Substitutions in an antibody Fv against a Rhodomicrobium helix-turn-helix domain protein

The binder, an antibody Fv, covered a surface of helices and connecting loops on a helix-turn-helix domain protein from Rhodomicrobium, where nonpolar side chains lay among charged ones. All structures and binding outcomes reported here were computed, not measured.

Target sequence: MPDKSLSSETSPAEPPKRKRALPVLAKKRAPDSQPEREIFARNLRKSRIDAGLSQRELAAVTGIAQAHISELENAMHNVCIDTMVKLAQAMRKPLFQMFQP

Starting design: VH: EVQLQQSGAELVRPGALVKLSCKASGFTSTSDHMHWVKQRPEQGLELIGWIWLVSDYAIYDPKFQDKASITADTSSNTAYLQLSSLTSEDTAVYYCAREDPYLITYWGQGTTLTVSS VL: DIKMTQSPSSMSASLGESVTITCKASRDIENSLSWYQQKPWKSPKTLIYYADNLQDGVPSRFSGSGSGQDYSLTISSLESDDTATYYCLQLLRSPLTFGSGTKLELK

Here is the predicted structure of the unmutated complex.
Amino acid sequence: MPDKSLSSETSPAEPPKRKRALPVLAKKRAPDSQPEREIFARNLRKSRIDAGLSQRELAAVTGIAQAHISELENAMHNVCIDTMVKLAQAMRKPLFQMFQP
Amino acid sequence: EVQLQQSGAELVRPGALVKLSCKASGFTSTSDHMHWVKQRPEQGLELIGWIWLVSDYAIYDPKFQDKASITADTSSNTAYLQLSSLTSEDTAVYYCAREDPYLITYWGQGTTLTVSS
Amino acid sequence: DIKMTQSPSSMSASLGESVTITCKASRDIENSLSWYQQKPWKSPKTLIYYADNLQDGVPSRFSGSGSGQDYSLTISSLESDDTATYYCLQLLRSPLTFGSGTKLELK
Repeated sequence: MPDKSLSSETSPAEPPKRKRALPVLAKKRAPDSQPEREIFARNLRKSRIDAGLSQRELAAVTGIAQAHISELENAMHNVCIDTMVKLAQAMRKPLFQMFQP
Repeated sequence: EVQLQQSGAELVRPGALVKLSCKASGFTSTSDHMHWVKQRPEQGLELIGWIWLVSDYAIYDPKFQDKASITADTSSNTAYLQLSSLTSEDTAVYYCAREDPYLITYWGQGTTLTVSS
Repeated sequence: DIKMTQSPSSMSASLGESVTITCKASRDIENSLSWYQQKPWKSPKTLIYYADNLQDGVPSRFSGSGSGQDYSLTISSLESDDTATYYCLQLLRSPLTFGSGTKLELK
């Protein structure tokens, strides 16, 4: 499957602002999702919440677009290893834990 | 050899503001987190908060949200803890602790802050 | 918030004995726990990270164990240098929380 995910470099989010939760819109799932994509998505959401970060705050910390983080948490796109590492580091999570069932 | 060198002891009056520093040397990773920890005399350890050193965004324990400000300057390899509206409850030793991506942690020597009228 | 219940609060033991200090978390912390040693007038020193990994430079008589909610630090063959206060820290969920400490003294 080719990697067509959006680049994290497109996030303009301005850092260190605390944000209230925003309304969530339902997202369509990617048609050819691998099981590992869904495991990563669940652990991404869990780890982000454990770290005390909103999607917008994680976007600000990492420079990854908030919309892309939302898509990754819903298993809607491929993710390259460098993006996985960046997200994991931001949340103080060793990468292997992102793949625990 | 890695080292965290913290700024010197501070004696300040109530209501003042103080900025403590923690300068890193010898670390090769730039992906580390810096934690700030408070220890009141003969008391245990409390986490104040942390910052991922490549970002401007800090995470705080709620009880320190309105007391502390954590920042970092990567060009000088220095993290800062600013404490405002000081009271006698802020008299403590303050430690910085640097955590690498594999959760290995190194500690600074501590900075003693005394808030006295 | 995840509460860490550390016990005992203090203990006395003899040279050469083996001692165990425990921390119980109020929920599963997924091995996201570290142990620290703090000697009087000194900064803390990391002993164990991620429940059971010995940090470099720490003597092998220190070991960590546990999973889920229940974690232990064991010091085998106590030496006089082991007189200190020991703390656990859960690292899973913000706010990160320390145990209350265990003061170890030699008889």

Numbering runs sequentially along each chain rather than by an antibody scheme. Binder residues are marked heavy or light, and unmarked residues belong to the target. The heavy chain initially faced L53, E57, V61, Q89, A90, R92 and P94, while the light chain reached K46, D50, A51 and Q97. Each step was made from and compared with the reference, the best design so far.

Step 1. Heavy Y57G, heavy L103G and light L92F were evaluated together, and this binder was predicted to bind much more weakly than the reference. Heavy Y57 (CDR-H2) had lain against L53 and V61 and hydrogen-bonded to E57, heavy L103 (CDR-H3) had met P94, and light L92 (CDR-L3) had only grazed the target. The variant could not be placed reliably. The glycines may have removed needed packing, but no substitution could be singled out.

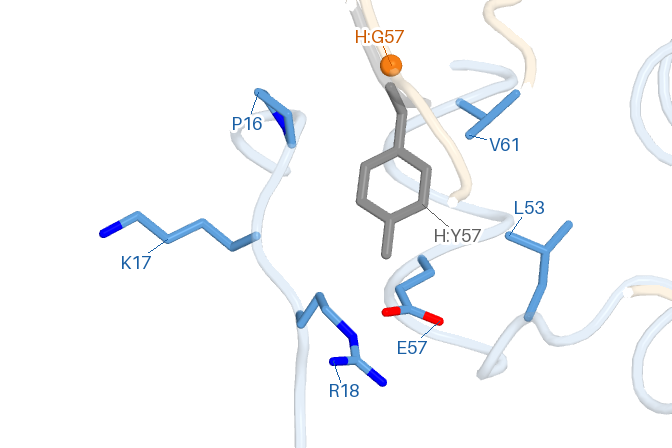
Heavy Y57G near L53, E57 and V61, laid onto the earlier design's pose, with the old side chain gray, the new one orange and target residues blue. Only one of the repeated predictions is pictured each time, with dashes for its possible hydrogen bonds; only those that persist from model to model count as bonds in the text.

Step 2. It seemed that heavy S55I, D56E and Y57L, all in CDR-H2, left predicted affinity lower. Heavy I55 added contact with A60 and V61, and heavy position 56 stayed clear of the target. Heavy L57 still touched E57 but lacked the tyrosine's hydrogen bond and its reach to L53 and V61. Heavy S31 and heavy H33 also lost hydrogen bonds to Q89, so the polar losses may have outweighed the new packing.

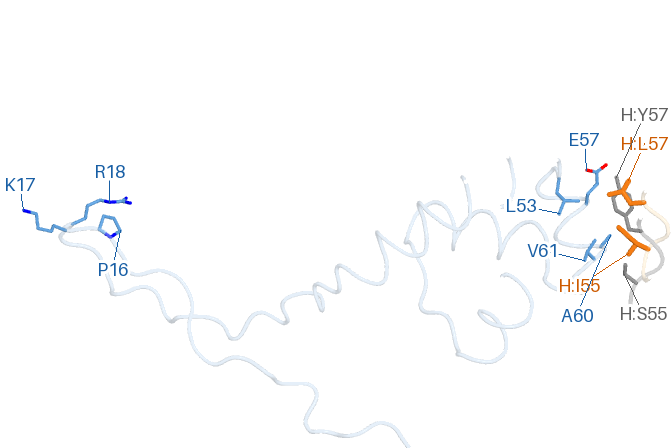
Heavy Y57L and S55I near L53, E57, A60 and V61.

Step 3. Versus the reference, light R93Y was predicted to bind far worse. This CDR-L3 arginine had rested against D50 and formed a salt bridge with it, whereas the tyrosine variant had no dependable pose. A rigid, neutral ring was probably a poor replacement for a flexible, positive side chain beside an acidic helix end.

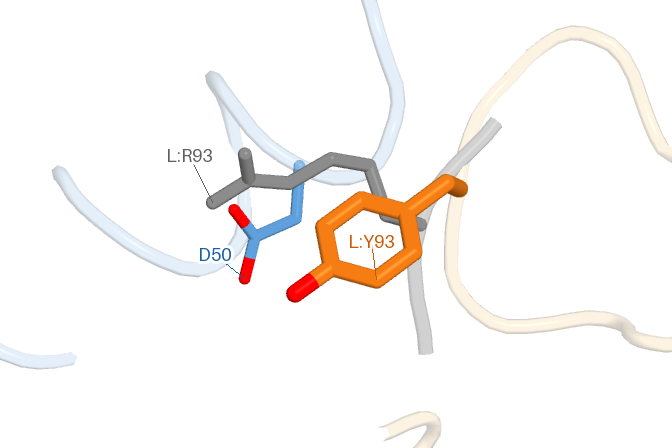
Light R93Y beside D50.

Step 4. Light Y50G with light L92F probably left the binder holding the target much less tightly, according to the prediction. Light Y50 (CDR-L2) had contacted Q97 and hydrogen-bonded to it, which a glycine side chain cannot do. Light L92 had brushed K46, D50 and K93. No credible complex emerged, so the lost tyrosine and the added phenylalanine could not be told apart.

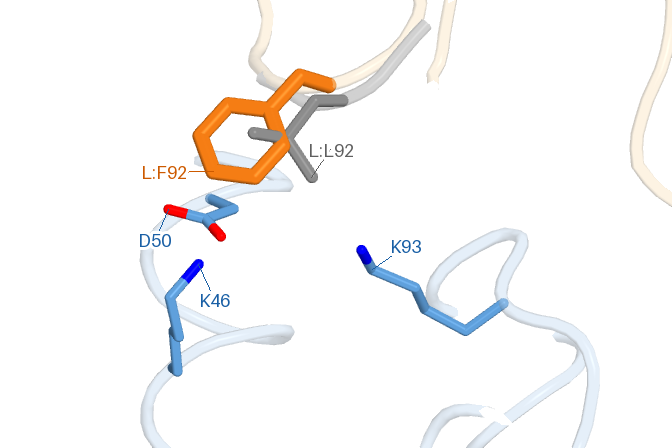
Light L92F near K46, D50 and K93.

Step 5. Heavy W52M and light S94N were evaluated, and this binder was predicted to bind more strongly, becoming the reference. In CDR-H2, methionine kept the tryptophan's contacts with V61 and A90 but not Q89. In CDR-L3, the backbone hydrogen bond of light position 94 moved from D50 to A51. The pose shifted, bringing heavy H33 against A90 and heavy W50 against V61, while heavy Y57 lost its bond to E57. A slimmer side chain may have let the binder settle better, although neither substitution was isolated.

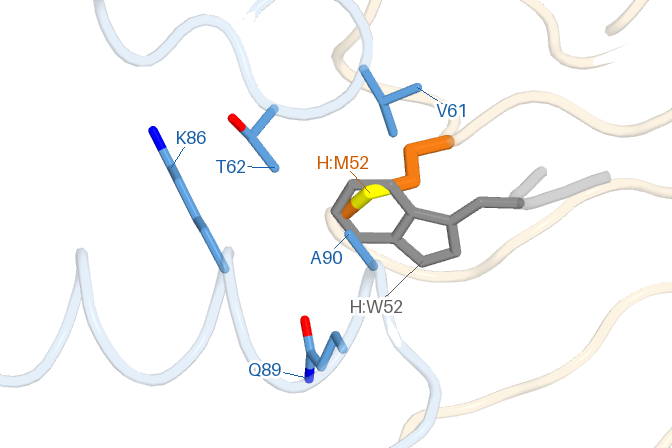
Heavy W52M among V61, T62, K86, Q89 and A90.

Step 6. It appeared that heavy M52F left predicted affinity about where it was, and the reference was kept. Phenylalanine touched V61 and A90 and restored contact with Q89, but heavy H33 lost hydrogen bonds to R92 and the Q89 backbone. The gains and losses may have cancelled, with either side chain suiting this largely nonpolar patch.

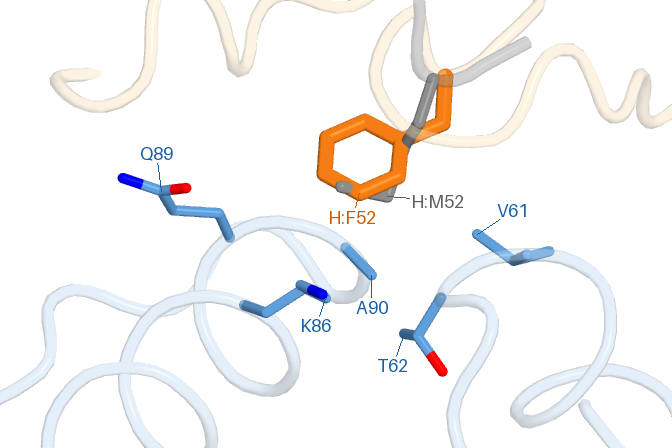
Heavy M52F among V61, T62, K86, Q89 and A90.

Step 7. Versus the reference, heavy M52F with heavy S55G and light S32Y bound better in the prediction, and all three were carried forward. Heavy F52 again reached Q89. Heavy G55 gave up the serine's hydrogen bonds to the A60 and V61 backbone, and nearby heavy V54 met K86. In CDR-L1, where serine had made no lasting contact, light Y32 lay along R92 and hydrogen-bonded to its backbone. Since heavy M52F alone had been neutral, the gain presumably required at least one of the other substitutions.

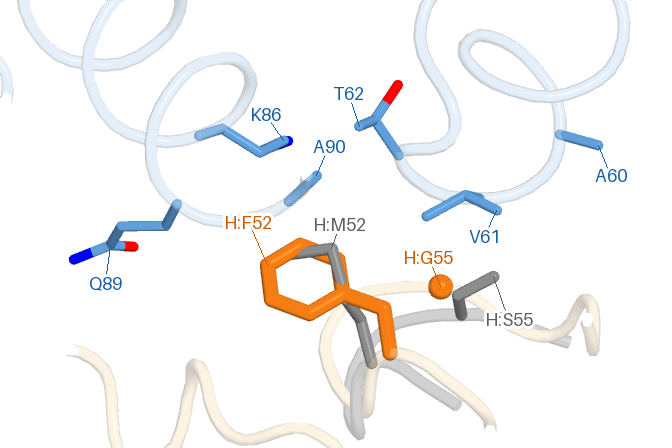
Heavy M52F and S55G near A60, V61, K86, Q89 and A90.

Step 8. Heavy H33D, Y57G and P101Q probably left the binder attached far less tightly, as modelled. Heavy H33 (CDR-H1) had touched A90 and R92 and hydrogen-bonded to the A90 backbone. Heavy Y57 had covered A60 and V61, and heavy P101 (CDR-H3) had met Q89. The variant's placement was uncertain. Aspartate cannot normally donate a hydrogen bond to a backbone carbonyl, which offered one possible cause among the three changes.

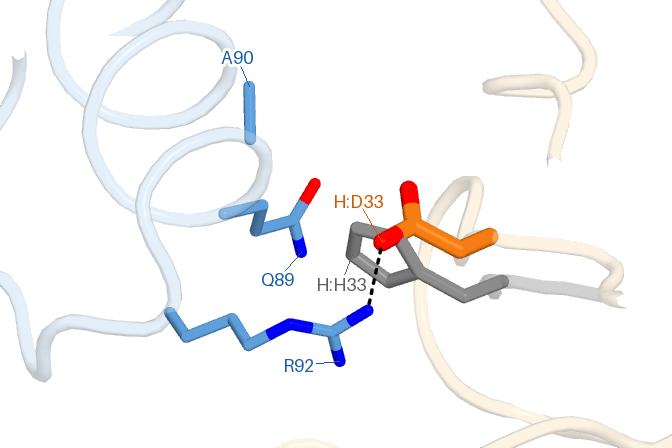
Heavy H33D near Q89, A90 and R92.

Step 9. Heavy L103G was evaluated alone, and this binder was predicted to bind much more weakly. The leucine had pressed against R92, and glycine made no lasting contact. Light L91 also lost R92 and heavy I59 lost E57, which new hydrogen bonds from light Y32 to K93 and Q97 did not offset. The long arginine side chain apparently benefited from nonpolar cover, though glycine may also have loosened CDR-H3.

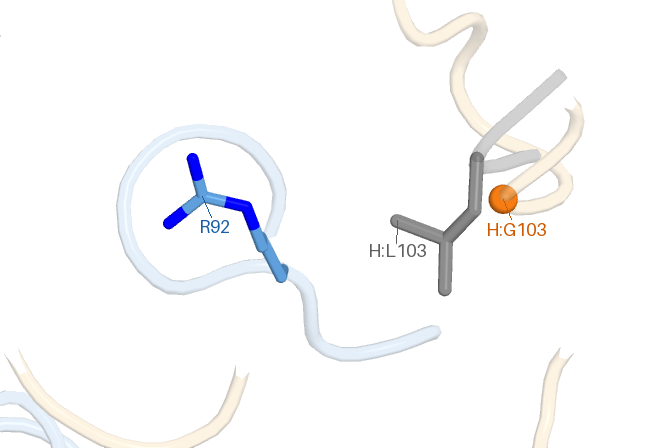
Heavy L103G beside R92.

Step 10. It seemed that heavy F52W left computed affinity far lower. Tryptophan still touched V61, Q89 and A90, but heavy H33, heavy W50 and heavy V54 lost their hold on A90, V61 and K86, respectively. Light R27 also came close to the like-charged K46. The larger ring probably pushed its neighbours off the surface, consistent with the gain that accompanied its removal in step 5.

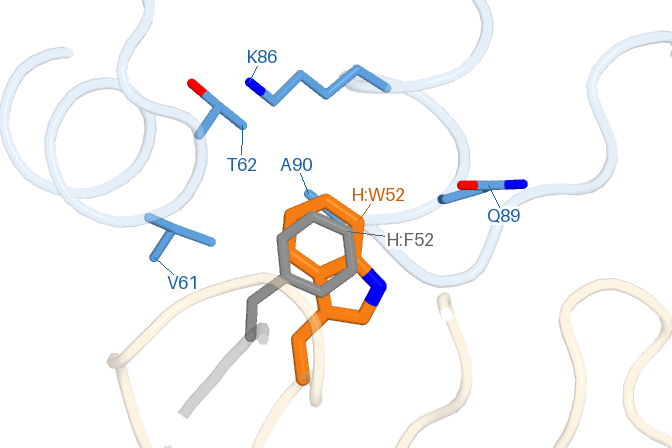
Heavy F52W among V61, T62, K86, Q89 and A90.

Step 11. Versus the reference, heavy F52L with light N94S was predicted to bind much worse. Leucine retained V61 and A90 but lost Q89, and heavy V54 left K86. Serine kept the backbone-to-backbone bond with A51 but not the asparagine's additional bond there. Methionine had also missed Q89 without penalty, so the branched shape of leucine or the shorter reach of serine seemed a likelier cause.

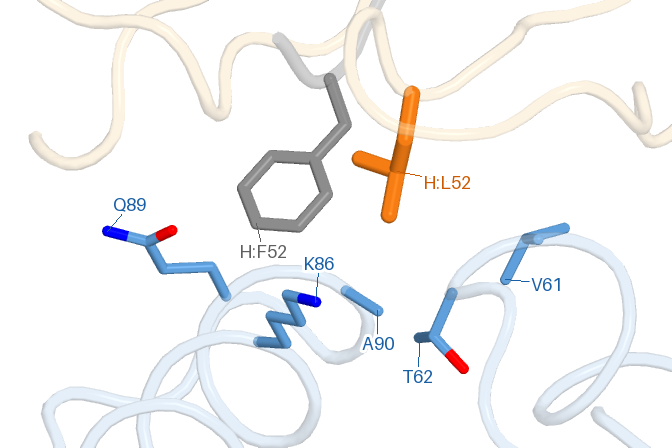
Heavy F52L among V61, T62, K86, Q89 and A90.

Step 12. Light L92Y probably left the binder holding the target about as tightly, by the prediction, and was not retained. Leucine had only skimmed D50 and A51, whereas tyrosine lay against D50 and hydrogen-bonded to it. Heavy P101 meanwhile lost Q89. A new bond to an exposed aspartate may have gained little over the water it displaced.

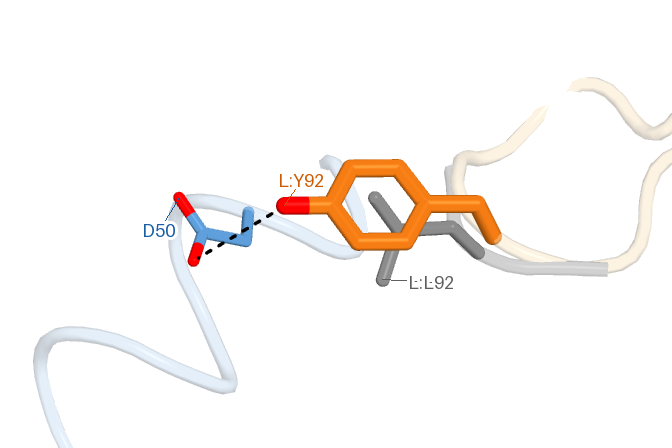
Light L92Y beside D50.

Step 13. Heavy H35E, light E30S and light L96D were evaluated, and this binder was predicted to bind more weakly. Heavy E35 and light D96 each formed a salt bridge with R92, which their predecessors had scarcely reached. In CDR-L1, light S30 shed both a repulsion from D50 and a salt bridge with K93. That lost bridge, or the cost of crowding acidic groups around one arginine, may have outweighed the gains.

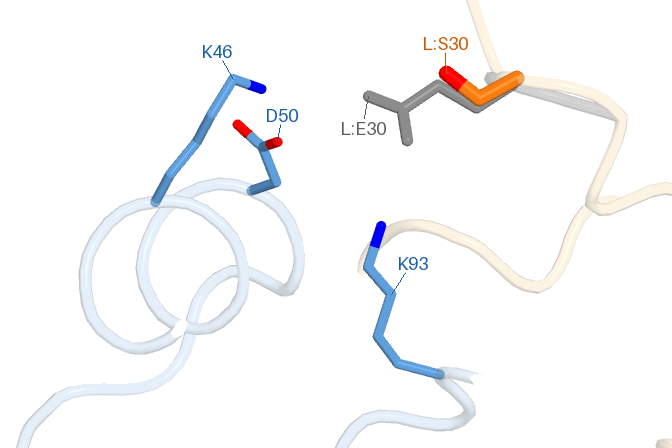
Light E30S near K46, D50 and K93.

Step 14. It appeared that heavy H33E left predicted affinity far lower. The histidine had fitted against A90 and R92 and bonded to the A90 backbone, and with glutamate no trustworthy pose was found. Despite the nearby arginine, this position seemed to need a ring or a hydrogen-bond donor more than a negative charge.

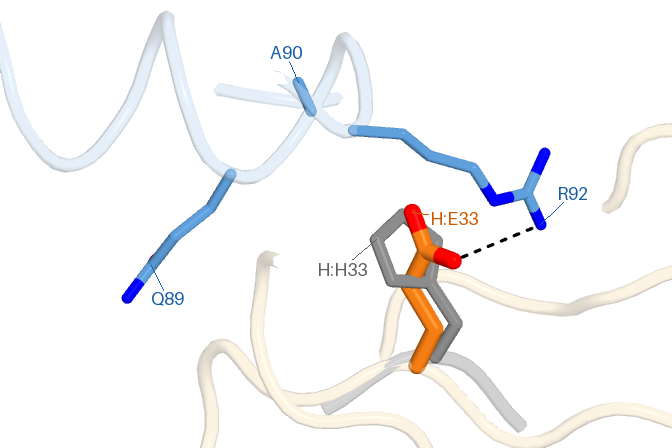
Heavy H33E near Q89, A90 and R92.

Step 15. Versus the reference, heavy H33D with heavy Y57L and light Y32F bound far worse in the prediction. These removed the histidine at A90, the ring over A60 and V61, and the hydroxyl able to bond to the R92 backbone. The binding arrangement was left unresolved. Given step 14, the acid at heavy position 33 could have been sufficient, so little was learned about the other two.

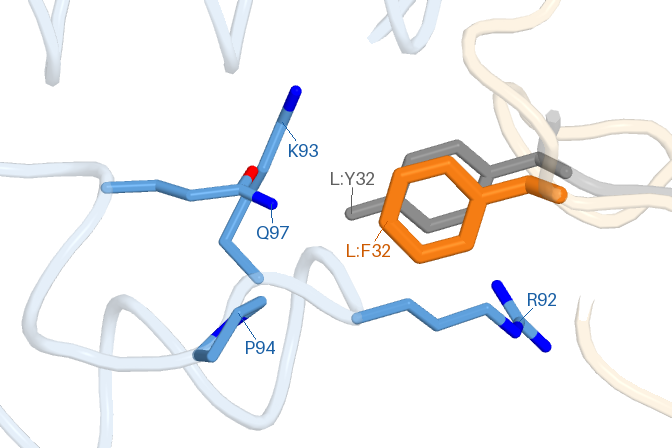
Light Y32F near R92, K93, P94 and Q97, laid onto the earlier design's pose.

Step 16. Light Y32L probably left the binder holding the target more tightly, as modelled, and this design became the reference. Leucine stayed against R92 without the tyrosine's backbone hydrogen bond, while light Y50 gained a hydrogen bond to Q97. Nonpolar contact with the arginine therefore seemed sufficient here, and the smaller side chain may have given light Y50 room.

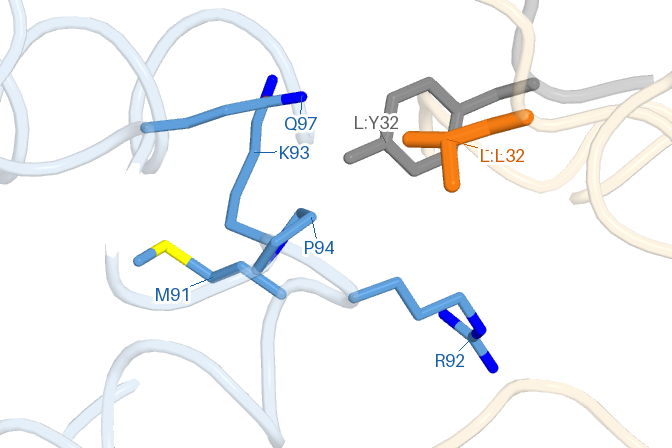
Light Y32L near M91, R92, K93, P94 and Q97.

Step 17. Heavy S31G, heavy Y57G and light L32Y were evaluated, and this binder was predicted to bind more strongly, replacing the reference. Heavy G31 (CDR-H1) lost the serine's hydrogen bond to Q89, and light Y32 regained its bond to the R92 backbone. Heavy G57 traded side-chain contact with A60 and V61 for a backbone-to-backbone bond with V61, previously made by heavy G55, and heavy F52 reached K86. Because leucine had outperformed tyrosine in step 16, the glycines plausibly contributed, perhaps by letting CDR-H2 sit closer. Heavy Y57G had accompanied large predicted losses in steps 1 and 8, but with different partners on different references.

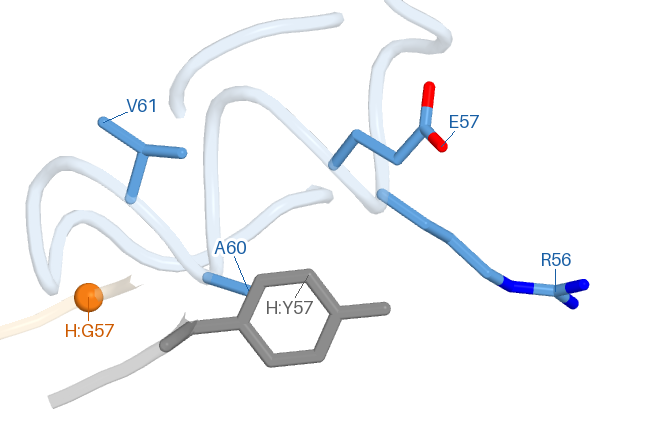
Heavy Y57G near R56, E57, A60 and V61.

Step 18. It seemed that heavy T30Q with heavy G31H left predicted affinity roughly unchanged, and neither was retained. Both original CDR-H1 residues had only grazed Q89. Heavy Q30 made no lasting contact, while heavy H31 lay against V85 and Q89. Extra contact at this edge of the site apparently added little.

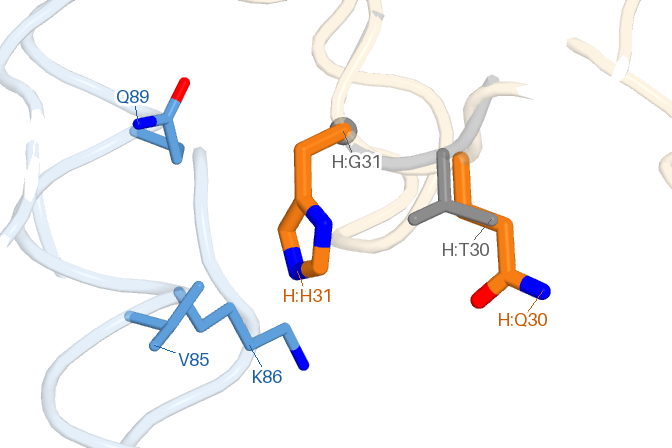
Heavy G31H and T30Q near V85, K86 and Q89.

The best design overall came from step 17. It carried heavy S31G, W52F, S55G and Y57G and light S32Y and S94N, had a confidently modelled interface, and was predicted to bind far better than the starting design.

Final design: VH: EVQLQQSGAELVRPGALVKLSCKASGFTSTGDHMHWVKQRPEQGLELIGWIFLVGDGAIYDPKFQDKASITADTSSNTAYLQLSSLTSEDTAVYYCAREDPYLITYWGQGTTLTVSS VL: DIKMTQSPSSMSASLGESVTITCKASRDIENYLSWYQQKPWKSPKTLIYYADNLQDGVPSRFSGSGSGQDYSLTISSLESDDTATYYCLQLLRNPLTFGSGTKLELK

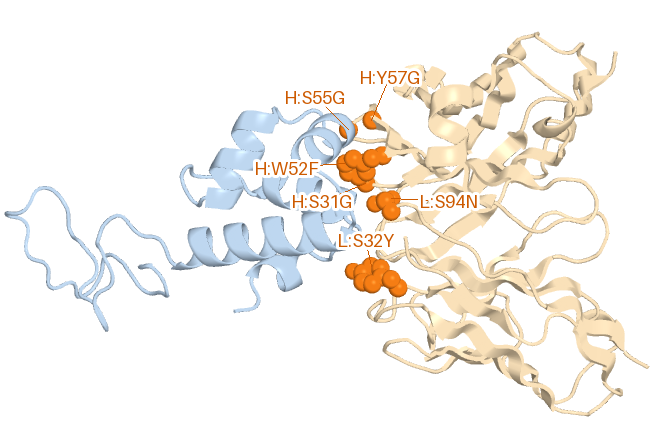
The whole final complex, with the target pale blue, the binder pale orange and side chains that differ from the start as orange spheres.

On this target, the predictions favored a medium-sized hydrophobic residue at heavy position 52, phenylalanine or methionine, against V61 and A90. Heavy W50 and heavy I59 added cover for V61, and glycines at heavy positions 55 and 57 suited this helix end in the later designs. At R92, they favored a salt bridge from heavy E99 with packing from heavy L103 and a leucine or tyrosine at light position 32, alongside heavy H33 bonded to the A90 backbone. Around I49 to G52, they favored arginine at light position 93 and, less certainly, asparagine at light position 94, both able to donate hydrogen bonds to the target backbone.

The predictions disfavored tryptophan at heavy position 52, an acid at heavy position 33, glycine at heavy position 103 and tyrosine at light position 93. Further salt bridges to R92, tested only in combination, and added contacts at the rim brought no predicted gain.